Researcher: The target is a KTSC domain-containing protein from Pseudomonadota.

Target sequence: MNSTKWEELRLAMYAIEPAPRYRCMTIAGHYSEEDAEWFYHFRAGGYDDIRYIDIFAEGQSHREQVRRALKKIHLPGEETVEGFRVYGYALPGQSLDYL

Starting nanobody, numbered sequentially: EVQVVESGGGLVQPGGSLRLSCAASGFASSSTISNFGWYRQAPGNQHERVAIIRRDGTAKYPDSVKGRFTISRDNAKNTGYLQMNSLKSEDTAVYYCATIVQEDNVVLVLYWGQGTQVTVSS

Co-folded model of the target and the binder:
């Protein structure tokens, strides 16, 4: 996923009240602490190292706001029990759907 | 079949140099390599990124290797390189190449190599 799509995601999540919580999985396999700061923390260090991000939504209304925002961007990802997963990269043999 | 093969590891004295190579092959002719990345893992530690280079030549390094390591790529050969200078004992690790391939115009796929051992010991 290119940097333009990551910037669109960042600003879309920043605009939601309350901003959804998230965790990043890096290419190296580090799964970050939970965060909700999208404007500065999310873009720190750039986007090249993001294997995927987990976005957490609280309740049906919040989940629907997040879903609508993600759908406008057309991101490779899936719905999860706690929210959404957006992929920076596929693994070999992995088929990615779009939100 | 896609293959990513590292080479150039070995035993070296502190202050020495090594050059690692990452040869990528088996991709469809329509595919391009977006990024090469070098990662390392020492026993008992997690993997860490030590360099990444984009197709346009833009490179990034963590502070732990900045100024000592240089990543480069030869797009004609689908090969990435890591020049490691002023090596220290803490650089001892297995070094892995990660290759990011754009398969068609949409999908970015991450391929790992098998790793090459670098040992810095007096």
């Amino acid at each position: 996923m290119n940097s333009t799509k990551w910037e669109e995601l960042r600003l879309a999540m920043y605009a939601i009240e309350p901003a959804p919580r998230y965790r990043c999985m890096t290419i190296a396999g580090h799964y970050s602490e939970e965060d909700a700061e999208w404007f500065y923390h999310f873009r720190a260090g750039g986007y090249d190292d993001i294997r995927y991000i987990d976005i957490f939504a609280e309740g049906q209304s919040h989940r629907e706001q997040v879903r609508r925002a993600l759908k406008k961007i057309h991101l490779p990802g899936e719905e999860t029990v706690e929210g959404f997963r957006v992929y920076g990269y596929a693994l070999p043999g992995q088929s990615l759907d779009y939100l | 079949e896609v293959q990513v093969v590292e080479s150039g590891g070995g035993l070296v004295q502190p202050g020495g140099s090594l050059r690692l190579s990452c040869a990528a092959s088996g991709f469809a002719s329509s595919s391009t390599i977006s990024n090469f990345g070098w990662y390392r893992q020492a026993p008992g530690n997690q993997h860490e990124r030590v360099a990444i280079i984009r197709r346009d030549g833009t490179a990034k390094y963590p502070d732990s290797v900045k100024g000592r390591f240089t990543i480069s790529r030869d797009n004609a050969k689908n090969t990435g390189y890591l020049q490691m200078n002023s090596l220290k004992s803490e650089d001892t690790a297995v070094y892995y190449c990660a290759t990011i391939v754009q398969e068609d115009n949409v999908v970015l796929v991450l391929y790992w190599g098998q790793g090459t051992q670098v040992t810095v010991s007096s």

Modeller: All the structures and outcomes here are computed predictions, untested by experiment.

Researcher: Is binding increased, decreased or unchanged by L108I, in the binder's CDR3?

Modeller: Sharply decreased, in the prediction. L108 rests against target M1 and Y89, and its backbone hydrogen-bonds to that of target A90. With isoleucine, the binder cannot be placed reliably. Branching right beside the backbone may fit poorly here, and leucine stays.

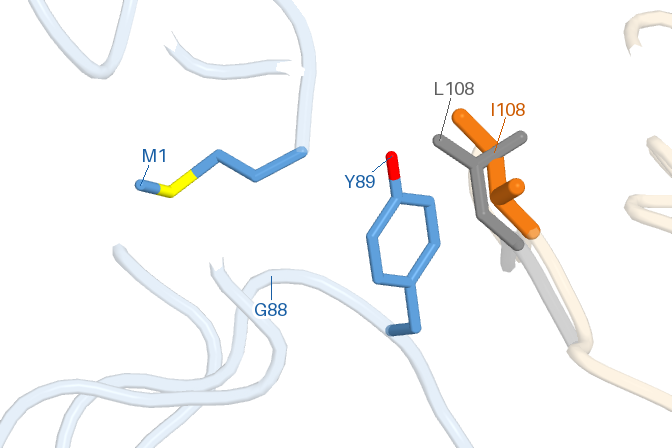
L108I beside target M1, G88 and Y89, with the old side chain gray, the new one orange and target residues blue. Dashes in these pictures mark polar contacts in a single prediction; the description keeps to bonds found in a majority of the models.

Researcher: Does L108W strengthen the binder's hold?

Modeller: No, predicted binding stays roughly where it was. Tryptophan keeps the contact with target Y89 and the backbone bond to A90, while trading M1 for N2. Binder N105 also gains a backbone hydrogen bond to target N2, and binder V106 meets target P76. There seems to be room for a large ring, but no net benefit, so the swap is dropped.

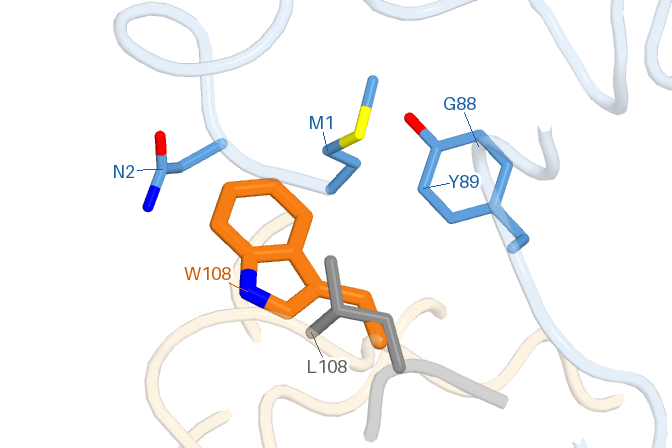
L108W with target M1, N2, G88 and Y89.

Researcher: Claim: V109M, next along CDR3, beats the working design. Agree or disagree?

Modeller: Disagree; it is predicted to be about equal. Valine touches target A90, L91 and P92, and methionine keeps only A90 and L91. Elsewhere, binder N105, V106 and L110 pick up target N2, P76 and Y89, respectively. The gains and the loss may offset each other. Valine stays.

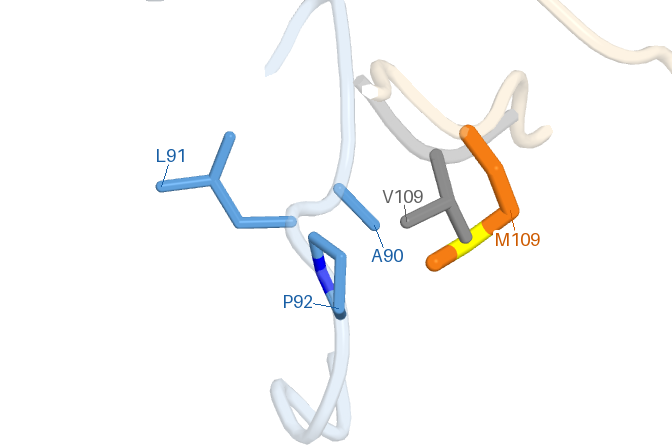
V109M with target A90, L91 and P92.

Researcher: Before I put V106I on the order sheet, does it hurt binding?

Modeller: No, it is essentially neutral in the prediction. This CDR3 valine only grazes target Y98, whereas the larger isoleucine settles against it. That extra hydrophobic contact apparently adds little, and the starting sequence remains the working design.

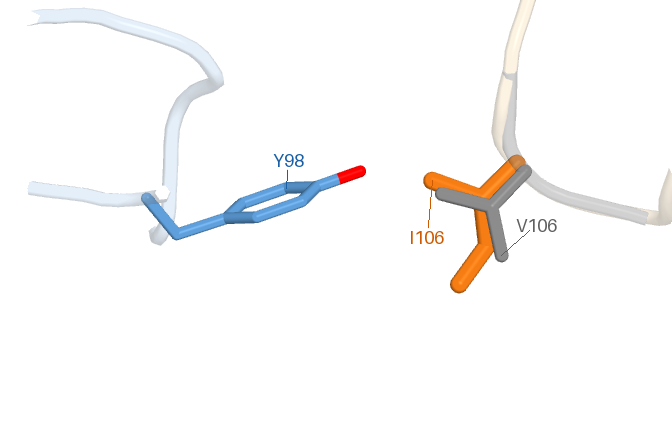
V106I with target Y98.

Researcher: How would you classify the effect of L110G on binding?

Modeller: Greatly decreased, as modelled. In CDR3, L110 lies against target I27 and shares a backbone hydrogen bond with target A90. The glycine variant has no dependable docked position. Glycine could still make that bond in principle, but losing the hydrophobic side chain and loosening the backbone probably undermine it. Leucine is retained.

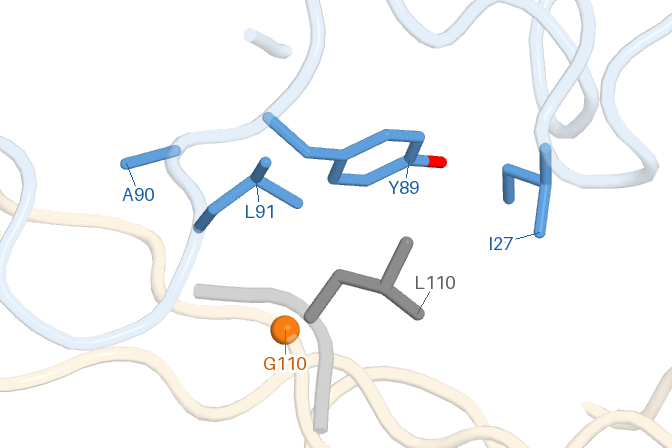
L110G laid onto the earlier design's pose, with target I27, Y89, A90 and L91.

Researcher: Does N35I, in CDR1, tighten the hold on the target?

Modeller: No, predicted binding gets weaker. Asparagine just brushes target D48 and Y89, while isoleucine presses against D48. A nonpolar group beside a carboxylate may displace water without replacing its hydrogen bonds, making closer contact a cost. N35 stays.

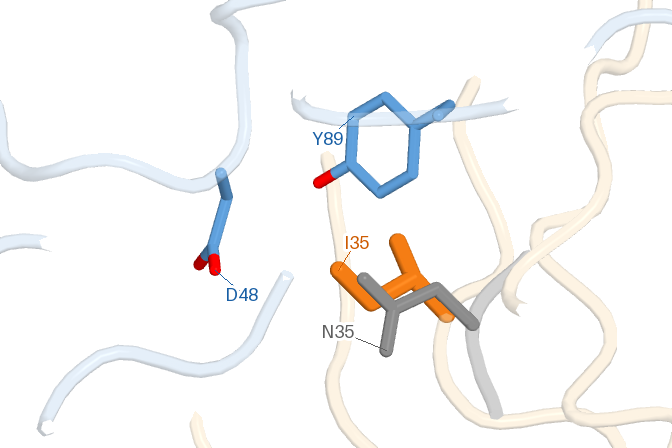
N35I with target D48 and Y89.

Researcher: Suppose I claim that S34E, also in CDR1, improves on the working design. Do you agree?

Modeller: Agreed, it is predicted to bind better. Neither serine nor glutamate makes a lasting contact with the target, so the contacts don't explain the gain. S34E joins the working design.

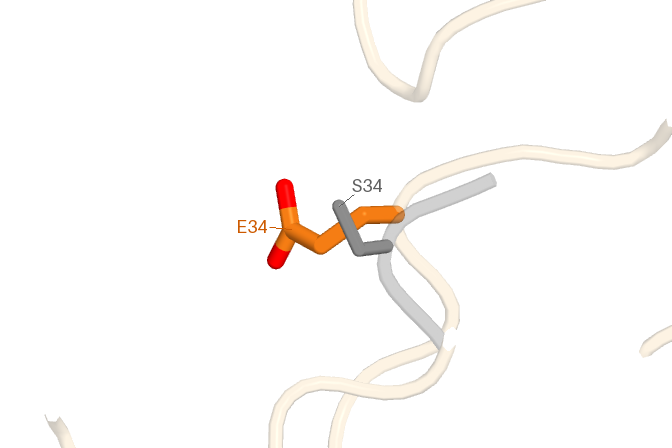
S34E, with no target residue close enough to draw.

Researcher: Would adding V101I to my order harm binding?

Modeller: No, it is expected to help. This CDR3 position has no consistent target contact before or after the swap. The larger side chain might support the loop's shape, though that is only a guess. The working design now carries S34E/V101I.

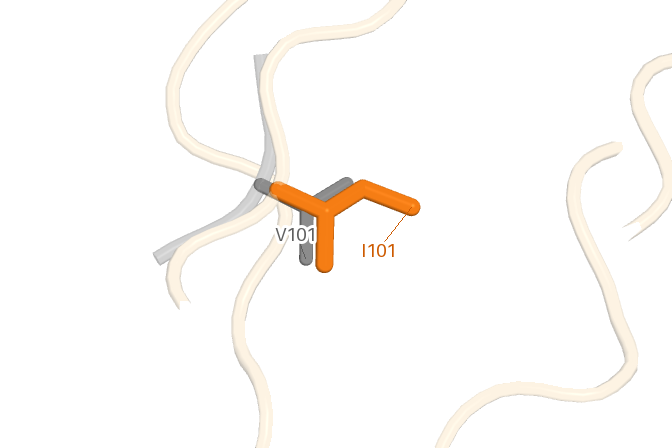
V101I, with no target residue near enough to show.

Researcher: With R54N, in CDR2, does binding rise, fall or stay level?

Modeller: It falls in the prediction. R54 forms a salt bridge with target D48, while the shorter, neutral asparagine holds no stable contact. Binder R49 takes up a bridge to D48, but binder Y39 loses its hydrogen bond to target D49. The rearrangement seems an incomplete substitute, so R54 stays.

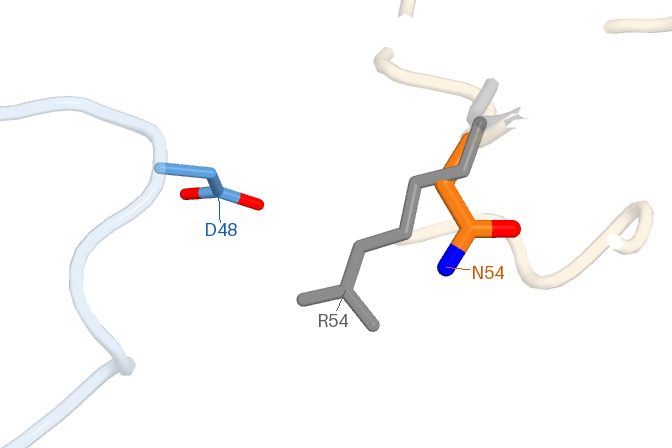
R54N with target D48.

Researcher: Does L108H give a stronger grip?

Modeller: No, the modelled grip weakens. Histidine keeps target Y89 and the backbone bond to A90 but loses M1, while binder V106 gains contact with target Y98. Leucine and tryptophan each reach a residue at the target's N-terminus, which the more polar histidine doesn't, and that may be the difference. The swap is set aside.

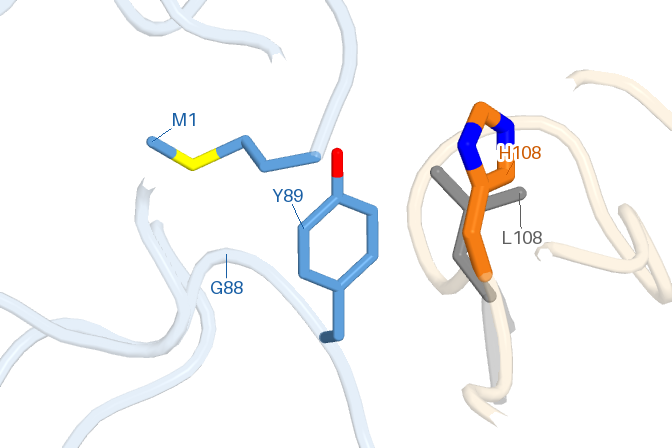
L108H with target M1, G88 and Y89.

Researcher: Claim: Y111V, in CDR3, binds better than the working design. Agree or disagree?

Modeller: Disagree; it is predicted to bind far worse. Both residues touch target P92, and binder L110 even gains target Y89. However, binder Y39 loses its hydrogen bond to target D49, and binder I52 comes away from target D48. The aromatic ring may help seat the binder so that those other contacts can form. Tyrosine stays.

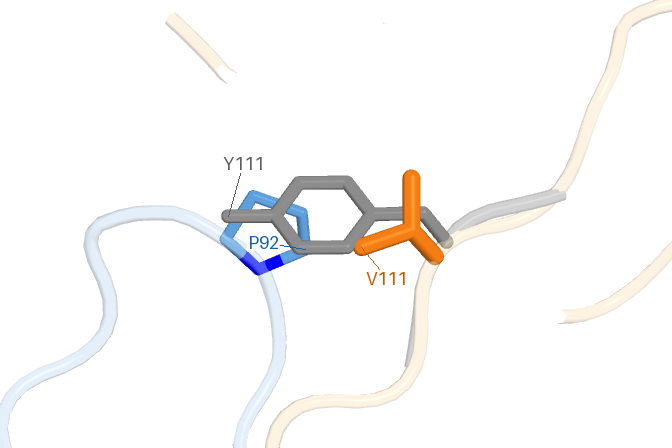
Y111V with target P92.

Researcher: Before I order V106G, is there a cost to binding?

Modeller: No, predicted binding improves. In the current working design V106 has no persistent target contact, and glycine has none either, so the contacts offer no explanation. Glycine may let CDR3 turn more easily than valine or isoleucine does. The working design becomes S34E/V101I/V106G.

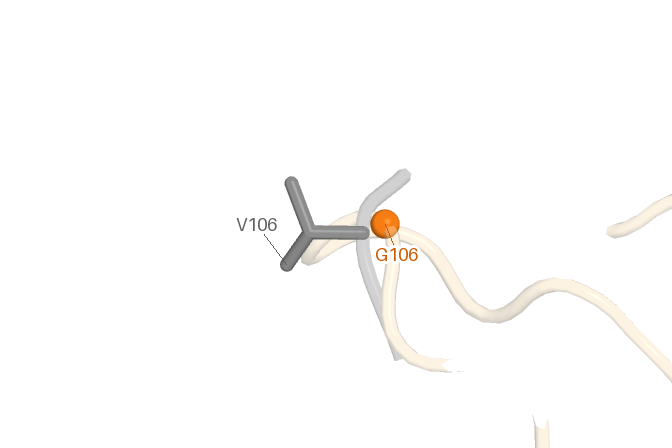
V106G, with no target residue within drawing range.

Researcher: Classify N35E for me: is binding increased, decreased or unchanged?

Modeller: Decreased, by prediction. Where asparagine only skims target D48 and Y89, glutamate puts a negative charge near D48, and binder L108 loses target M1. Repulsion is a likely cause. Taken with N35I, this suggests that a small, neutral, polar residue suits the spot, and asparagine stays.

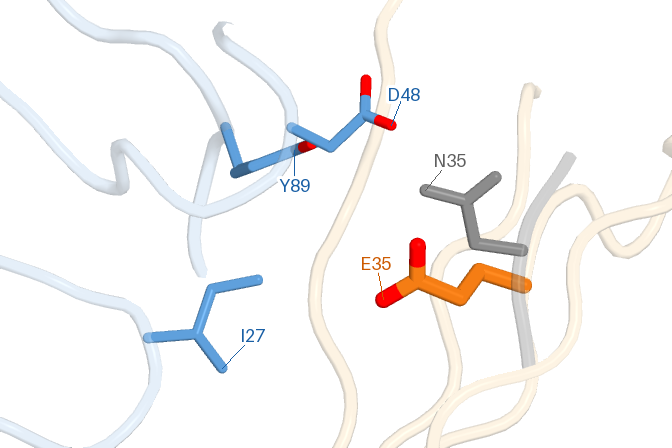
N35E with target I27, D48 and Y89.

Researcher: Does L108I strengthen binding when made in the present working design?

Modeller: No, computed binding is weaker. This time isoleucine keeps leucine's contacts with target M1 and Y89 and the backbone bond to A90, so lost contacts can't account for it. A setback in both backgrounds suggests that side-chain shape matters, since the two residues match in size and are both hydrophobic. L108 is kept.

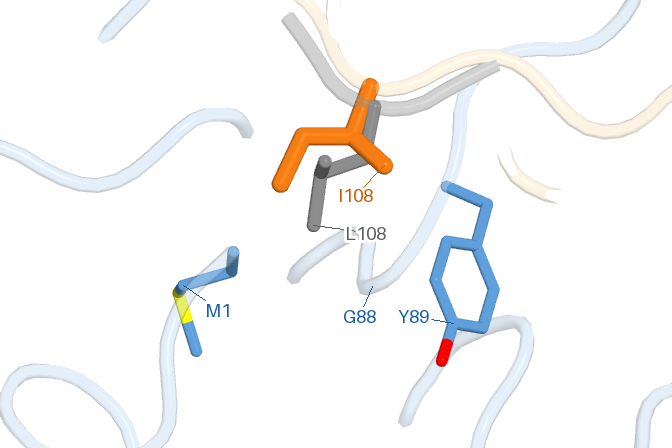
L108I with target M1, G88 and Y89.

Researcher: Agree or disagree: I100R, in CDR3, makes a better binder than the working design?

Modeller: Disagree; predicted binding is much worse. Arginine preserves isoleucine's contact with target Y89 and adds a salt bridge to target D49. Yet binder V109 loses target L91, and binder W112 loses target I27. Fitting in the long, charged chain seems to disturb hydrophobic packing worth more than the bridge. Isoleucine stays.

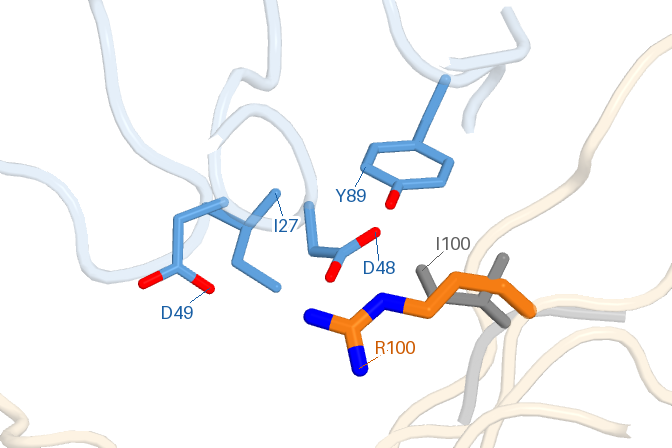
I100R with target I27, D48, D49 and Y89.

Researcher: If I100Y goes on the order sheet, does binding suffer?

Modeller: Yes, it is predicted to suffer badly. Isoleucine sits against target Y89, whereas with tyrosine no trustworthy arrangement of the complex emerges. Alongside the arginine result, this suggests a space too tight for larger side chains. The working design keeps I100.

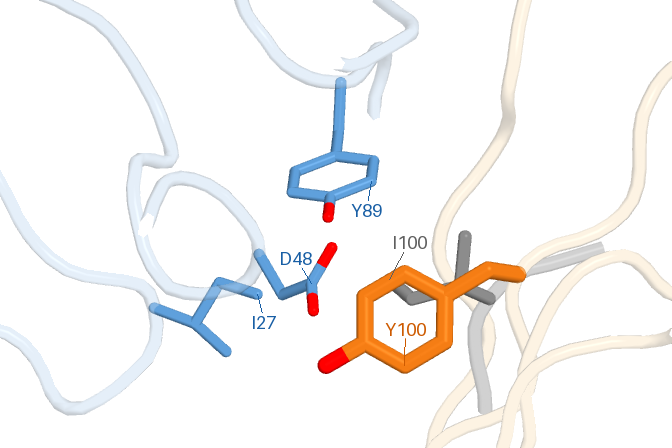
I100Y with target I27, D48 and Y89.

Researcher: Which design comes out best overall?

Modeller: The S34E/V101I/V106G variant, which is predicted to bind far better than the start.

Its sequence: EVQVVESGGGLVQPGGSLRLSCAASGFASSSTIENFGWYRQAPGNQHERVAIIRRDGTAKYPDSVKGRFTISRDNAKNTGYLQMNSLKSEDTAVYYCATIIQEDNGVLVLYWGQGTQVTVSS

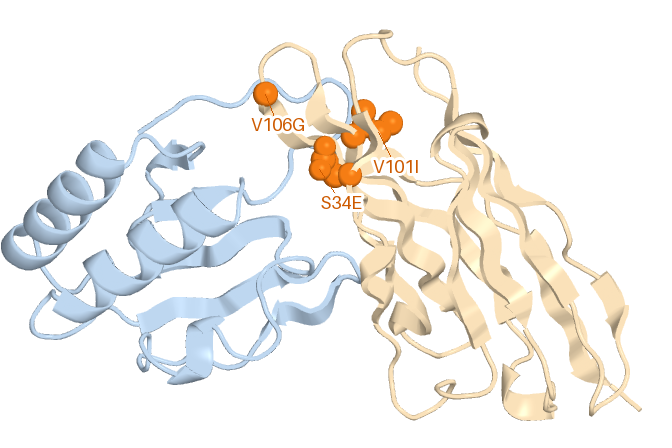
The whole final complex, with the target pale blue, the binder pale orange and side chains that differ from the start as orange spheres.

Researcher: What does this target want from a binder?

Modeller: The predictions favor a hydrophobic CDR3 laid against target I27 and the loop from Y89 to P92, with binder L108 and L110 bonding to the backbone of target A90. On the binder, that means a compact isoleucine at 100, leucine at 110 and tyrosine at 111. Position 108 accepts leucine or tryptophan, and 109 accepts valine or methionine.

Target D48 and D49 are met by positive charge, from binder R54 and R49 respectively, with binder I52 also against D48. In the confidently modelled final interface, framework residues Y39, Q46, H47 and W112 cover target I27, A28 and H30, though no swap tests them. The predictions also favor binder E34, I101 and G106, none of which touches the target steadily.

They argue against isoleucine or histidine at binder position 108, larger residues at 100, trimming 110 or 111, and removing the charge at 54. Near target D48, they favor keeping binder N35 over a hydrophobic or acidic replacement.